# Sequence edits to a minibinder against a DUF1884 domain-containing protein

The target was a DUF1884 domain-containing protein from Thermococcaceae.

Target sequence: MSNKNNVSLHIIDLLTSTISELKEEGFEPDLILVGPEFKKYLSEEMIGMLKMKVYYIEELGSDAIIADSKYLGQLKKASKRISIEPLLKELEWEKVLKELPEIKEELE

Starting binder sequence: SDEEIIELLREFLDKYAEDGEFDYEIKQDGNVYTITLTPKSDSPELEEKKAEIYSEVIEIIFDYYAQ

Predicted complex (target, then binder):
């Protein structure tokens, strides 16, 4: 299993959780804006399954913004901005722990 | 409509293309849009301006769909 496949699964979970949170708040997300680093972990199949308007915007970088367009002008909570950076940092930290057994033993 | 949002974005971005500071491209493939802004020179000032322009692009998209 490659690190990219594992990261993609976590990003899919992050994305679907965010959509579910908006739905629980009474919204129906129909718009997503995606940065290029975030995009790397999304397949065309996944994008197609969202059934949303999709905008790729370079300056979003590692971020995505998911929104219910019908309420954006009225309710700030009609959108959520998420990032893959915390997840990538967490995975990088796991690599460091594997390469430095001395540190791992102190943390256990 | 799809053509309406693209024309709004072109109208906005044309100002910066006419000033000679940036090139831009808007691609559409079905429901997926790609907006690319390329500075014509390497400078920190243009990189900051690029970020400001993209923030305005995001606002235009949000305002369009919020109608």
């Amino acid at each position: 299993m490659s690190n990219k496949n594992n990261v993609s699964l976590h990003i899919i979970d992050l994305l679907t959780s965010t959509i579910s949170e908006l739905k629980e708040e009474g919204f129906e997300p129909d718009l997503i804006l995606v940065g290029p680093e975030f995009k790397k972990y999304l397949s065309e199949e996944m994008i197609g399954m969202l059934k949303m308007k999709v905008y790729y915007i370079e300056e979003l970088g590692s971020d995505a913004i998911i929104a219910d367009s019908k309420y954006l002008g009225q309710l700030k909570k009609a959108s959520k901005r998420i990032s893959i950076e915390p997840l990538l940092k967490e995975l990088e930290w796991e690599k460091v722990l594997k390469e430095l057994p001395e540190i791992k033993e102190e943390l256990e | 409509s799809d053509e309406e949002i693209i024309e709004l974005l072109r109208e906005f971005l044309d100002k910066y293309a006419e000033d000679g500071e940036f090139d831009y491209e808007i691609k559409q493939d079905g429901n997926v849009y790609t907006i690319t802004l390329t500075p014509k020179s390497d400078s920190p000032e243009l990189e900051e301006k690029k970020a400001e322009i993209y923030s305005e692009v995001i606002e235009i998209i949000f305002d369009y769909y919020a109608q």

All structures and effects on binding were computed predictions, and none was measured.

## Y33F

With Y33F in the binder's second strand, the complex was predicted to be more stable. Like tyrosine, phenylalanine packed against target Y55 and made backbone hydrogen bonds with V54 and Y56, suggesting that the hydroxyl was dispensable. Binder N31 exchanged its hydrogen bond to the target M52 backbone for one to K53, against which it also packed, and binder A66 reached target L72. These shifts may explain the gain. This variant became the parent sequence.

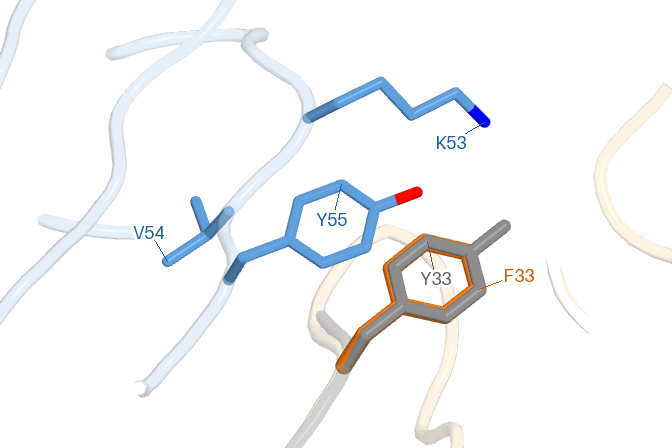
Y33F beside target K53, V54 and Y55, with the old side chain in gray, the new one in orange and target residues in blue. The close-ups each come from a single predicted structure, whose polar contacts are dashed; the text goes by what most predictions agree on, which may be fewer bonds.

## I5A, Y54H and Y65F

In the variant combining I5A, Y54H and Y65F, the binder's predicted hold on the target was far weaker. I5, in the first helix, had only grazed target Y55. In the second helix, Y54 had lain against target I57, E58 and E59, hydrogen-bonding to E58, while Y65 had contacted target L31, K53, Y55 and S69, hydrogen-bonding to Y55. The variant could not be placed reliably, leaving the individual effects unresolved. The parent sequence was retained.

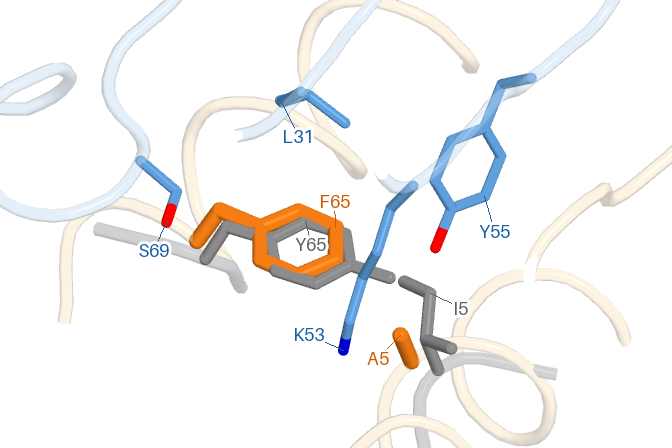
Y65F and I5A with target L31, K53, Y55 and S69.

## K50M, I58A and Y65F

Together, K50M, I58A and Y65F were expected to leave the binder attached much less tightly. These second-helix edits removed the charge that paired with target E58, most of the side chain that packed against target L33, I57 and L60, and the hydroxyl of Y65, respectively. Any of these losses could have mattered, but no dependable binding geometry emerged. None was carried forward.

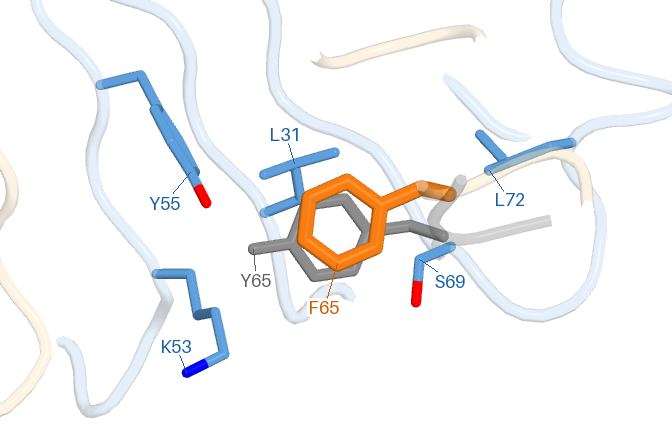
Y65F with target L31, K53, Y55, S69 and L72.

## V32L, Y54L and I58L

When the binder acquired V32L, Y54L and I58L, the modelled complex was less stable. In the second strand, L32 kept target V54 but traded Y56 for K39. Binder L54 barely reached target I57, E58 and E59 and could not hydrogen-bond to E58. Binder L58 kept target L60 but lost L33 and I57. All the replacements were hydrophobic, so side-chain shape and the missing hydroxyl probably mattered. The parent sequence was unchanged.

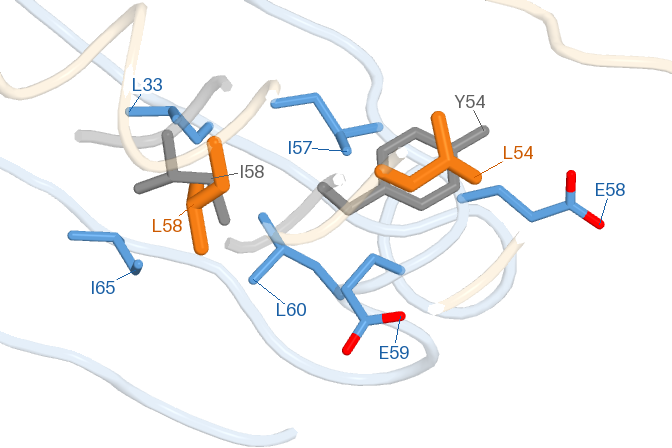
I58L and Y54L with target L33, I57, E58, E59, L60 and I65.

## L9Y, T34I and Y54N

The L9Y, T34I and Y54N variant had a much weaker computed hold on the target. In the first helix, Y9 packed against target Y55, which leucine had scarcely touched, and strand residue I34 preserved the contact with target Y56. The short N54 retained only target E59, losing I57 and E58. Binder N31 also lost target K53, and binder I35 lost target Y55. Removal of the ring at position 54 was a plausible cause, though it was not isolated. The edits were discarded.

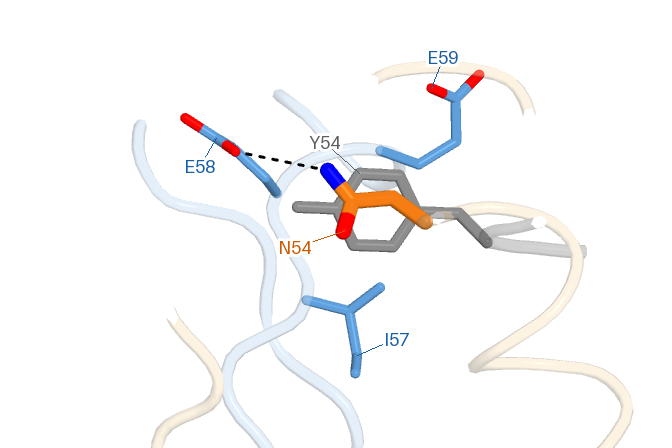
Y54N with target I57, E58 and E59.

## D29N

D29N was predicted to leave binding about as tight as before. Neither aspartate nor asparagine at this first-strand position made a persistent target contact, which probably explains why removing the charge mattered little. The edit was not adopted.

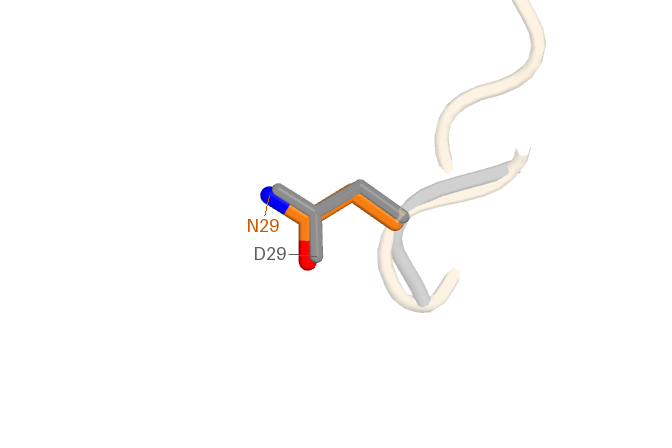
D29N, with no target residue near enough to be drawn.

## E7A, S41E and F62L

With E7A, S41E and F62L, the complex was computed to be more stable. Binder positions 7, in the first helix, and 41, in a loop, had no sustained target contact before or after. In the second helix, F62 had packed against target L31, L33, I65 and L72. Leucine kept only L33 and L72, while neighboring binder I61 gained target L33. The smaller side chain may have let the helix settle better on this hydrophobic patch, although the other edits could have contributed indirectly. All three entered the parent sequence.

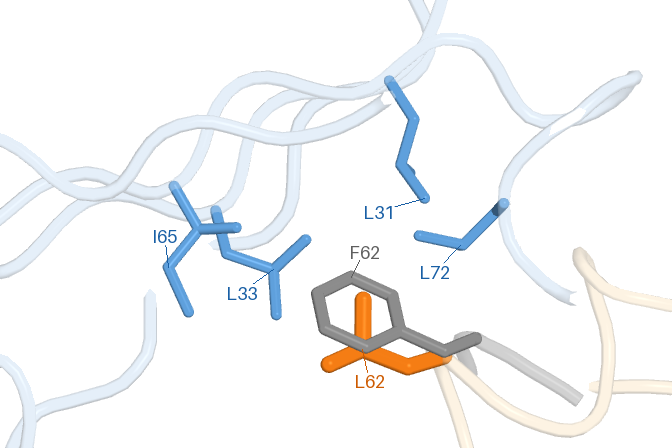
F62L with target L31, L33, I65 and L72.

## A66V

In the A66V variant, the predicted hold was far weaker. Alanine, near the end of the binder's second helix, had packed against target L72, and valine touched both L72 and G73. Despite the added contact, the larger side chain may have crowded the target helix. A66 was kept.

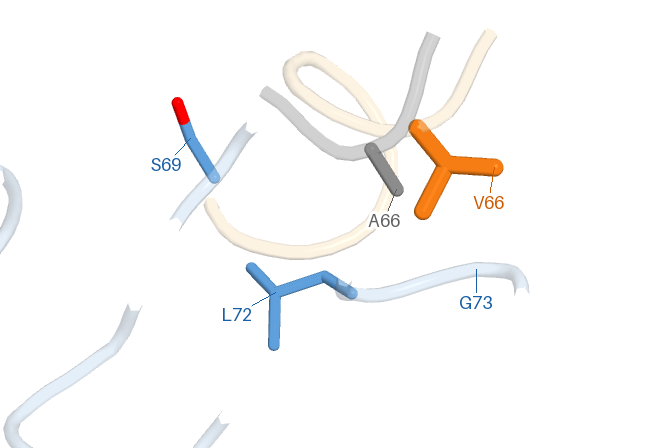
A66V with target S69, L72 and G73.

## T34P

T34P left the binder's expected affinity essentially unchanged. Proline packed against target Y56, as threonine had. Proline lacks a backbone NH and often disrupts strands, but here the backbone hydrogen bonds to the target came from flanking binder residues F33 and I35, which may explain the tolerance. The parent sequence retained T34.

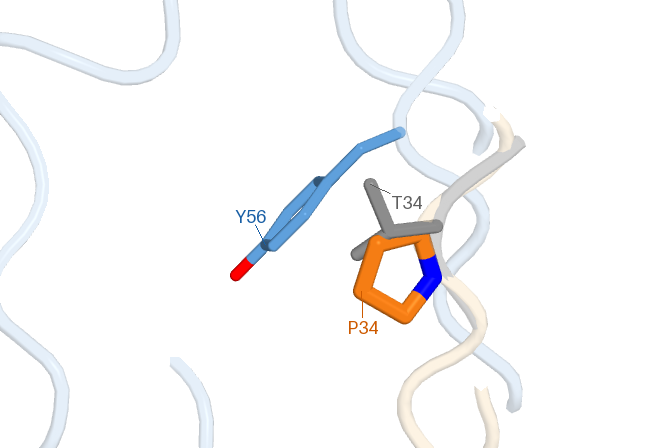
T34P beside target Y56.

## I5F, V32T and I35A

Introducing I5F, V32T and I35A made the modelled complex much less stable. Binder F5 packed against target Y55, and T32 maintained valine's contacts with target V54 and Y56, though with a more polar side chain. Binder I35 had packed against target Y55 and I57 and formed a backbone hydrogen bond with Y56, whereas alanine only brushed Y56. Binder L62 also lost target L33. Loosened strand pairing at position 35 was a likely contributor, but the edits were not separated. None was retained.

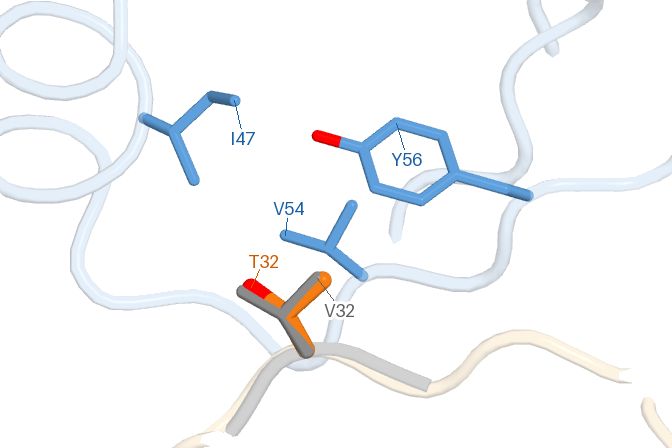
V32T with target I47, V54 and Y56.

## Y54L, I61L and Y65F

In the variant carrying Y54L, I61L and Y65F, the computed hold was far weaker. Binder L54 touched target I57 and E59 but lost E58, and L61 kept target Y55 but lost L33. Binder F65 preserved tyrosine's packing without the hydrogen bond to target Y55. Binder I58 also shifted from target L33 to E59. The second helix thus lost both hydrogen bonds and hydrophobic packing, which may have acted together. The parent sequence stood.

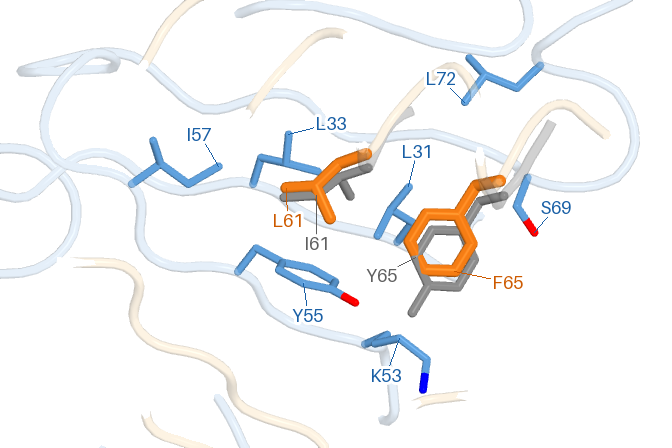
Y65F and I61L with target L31, L33, K53, Y55, I57, S69 and L72.

## V32A

V32A was expected to leave the binder bound less tightly. Valine had spanned target V54 and Y56, whereas alanine reached only V54. Binder F33 gained target K53 as binder Y65 lost it. Reduced coverage of the target strand, together with alanine's lower strand propensity, could account for the decline. V32 was retained.

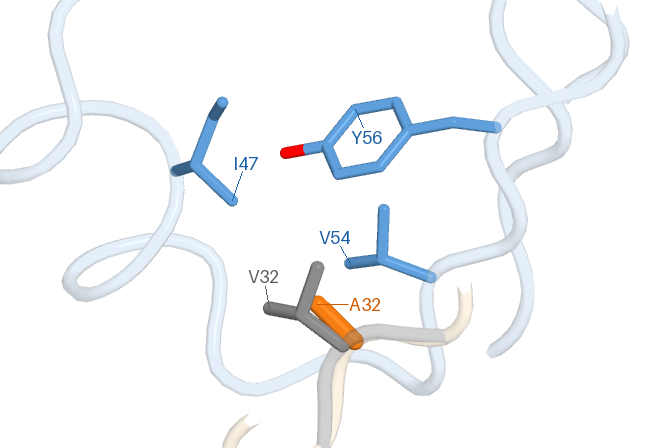
V32A with target I47, V54 and Y56.

## A66L

With A66L in the binder, the complex was predicted to be far less stable. Leucine contacted target G73 and lost alanine's packing against L72. As both valine and leucine fared poorly, the site appeared to have little room beyond a methyl group. The edit was dropped.

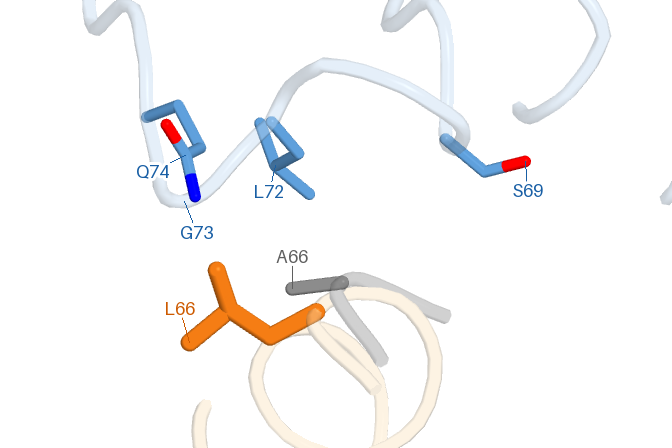
A66L with target S69, L72, G73 and Q74.

## Y65F

In the variant with Y65F alone, the modelled hold was much weaker. The ring still packed against target L31, Y55 and S69, but the hydrogen bond to Y55 and the contact with K53 disappeared. Binder I35 also lost target I57. Since only a hydroxyl had been removed, its hydrogen bond probably helped to position the helix. This edit might also account for much of the decline in the earlier combinations containing it. Y65 was kept.

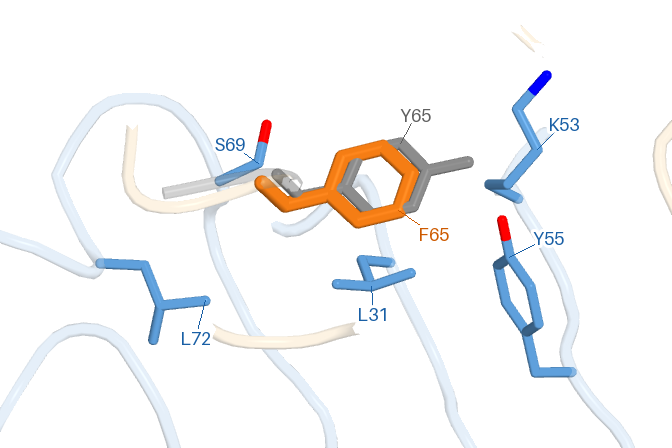
Y65F alongside target L31, K53, Y55, S69 and L72.

## N31S, L62Y and A66H

N31S, L62Y and A66H together were predicted to loosen binding greatly. Binder loop residue N31 had hydrogen-bonded to target K53 and paired with the V54 backbone, while binder L62 and A66 had both packed against target L72. Serine shortened the loop side chain, and the other edits put bulky, partly polar rings at a hydrophobic patch. Crowding was plausible, but no reliable arrangement of the complex was obtained. The variant was set aside.

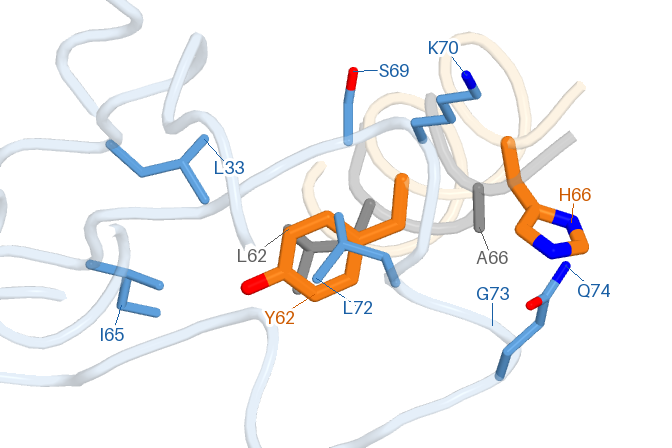
L62Y and A66H with target L33, I65, S69, K70, L72, G73 and Q74.

## D2W, F33L and K50R

Once the binder acquired D2W, F33L and K50R, the computed complex was much less stable. In the first helix, W2 replaced a salt bridge to target K53 with packing against K53 and Y55. Binder L33 kept the backbone pairing and the contact with target Y55, and R50 preserved the salt bridge to target E58. Elsewhere, binder N31 moved its hydrogen bond from target K53 to the M52 backbone, and binder I35 lost target Y55 and I57. Weaker polar anchoring and looser strand packing may both have contributed. The edits were not carried forward.

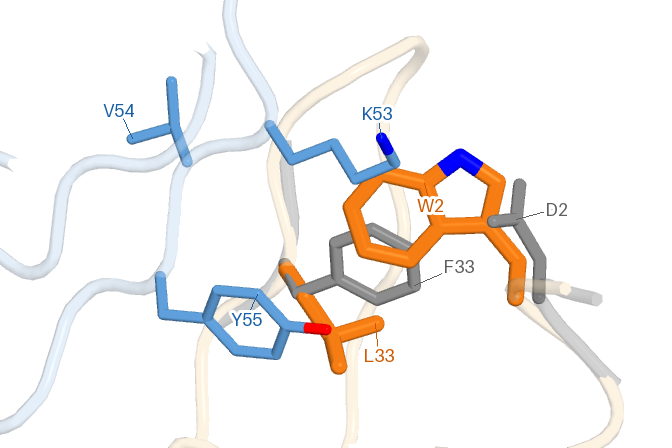
F33L and D2W with target K53, V54 and Y55.

## N31Q, T34I and Y54P

The N31Q, T34I and Y54P variant had a far weaker predicted hold. Glutamine lengthened the side chain that had hydrogen-bonded to target K53, and isoleucine replaced the threonine against target Y56. Proline removed the ring lying over target I57, E58 and E59 and may have distorted the binder's second helix. The binding geometry was too uncertain to distinguish these effects, and the parent sequence was retained.

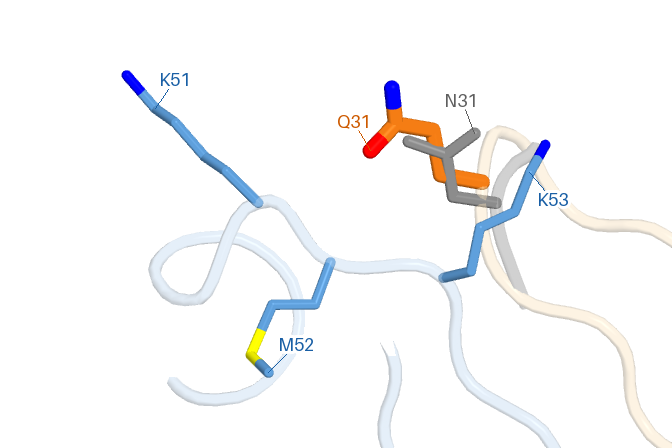
N31Q with target K51, M52 and K53.

## Resulting design and interface preferences

The best design carried E7A, Y33F, S41E and F62L and was predicted to bind better than the starting binder, with a confidently modelled interface.

Final binder sequence: SDEEIIALLREFLDKYAEDGEFDYEIKQDGNVFTITLTPKEDSPELEEKKAEIYSEVIEIILDYYAQ

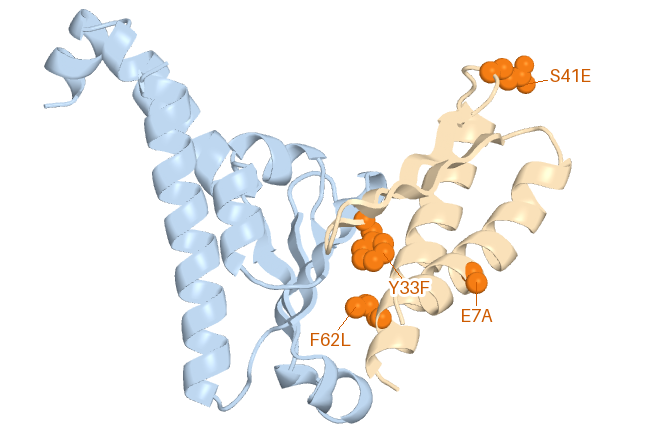
The final complex, with the target in pale blue, the binder in pale orange and side chains differing from the start as orange spheres.

The predictions favored a binder that paired with the target's K53–I57 strand and laid a helix across the adjoining hydrophobic surface. Binder N31, F33 and I35 supplied the backbone hydrogen bonds. Single edits supported valine over alanine at binder position 32, against target V54 and Y56, and phenylalanine over tyrosine at 33, against target Y55. Position 34 tolerated proline.

On the binder helix, the clearest preferences were tyrosine at 65, hydrogen-bonded to target Y55, and a small alanine at 66, against target L72. Evidence from combined edits also favored aliphatic I35, I58, I61 and L62 over the surface formed by target L33, Y55, I57, L60 and L72, along with binder Y54 against target I57–E59. Salt bridges from binder D2 to target K53 and from binder K50 to target E58 completed the interface, though neither was tested alone.

The predictions argued against removing the Y65 hydroxyl, enlarging A66 or trimming V32 and, less conclusively, against replacing Y54 or shortening I35 and I58. Extra bulk against target Y55 from the binder's first helix did not rescue any variant that carried it.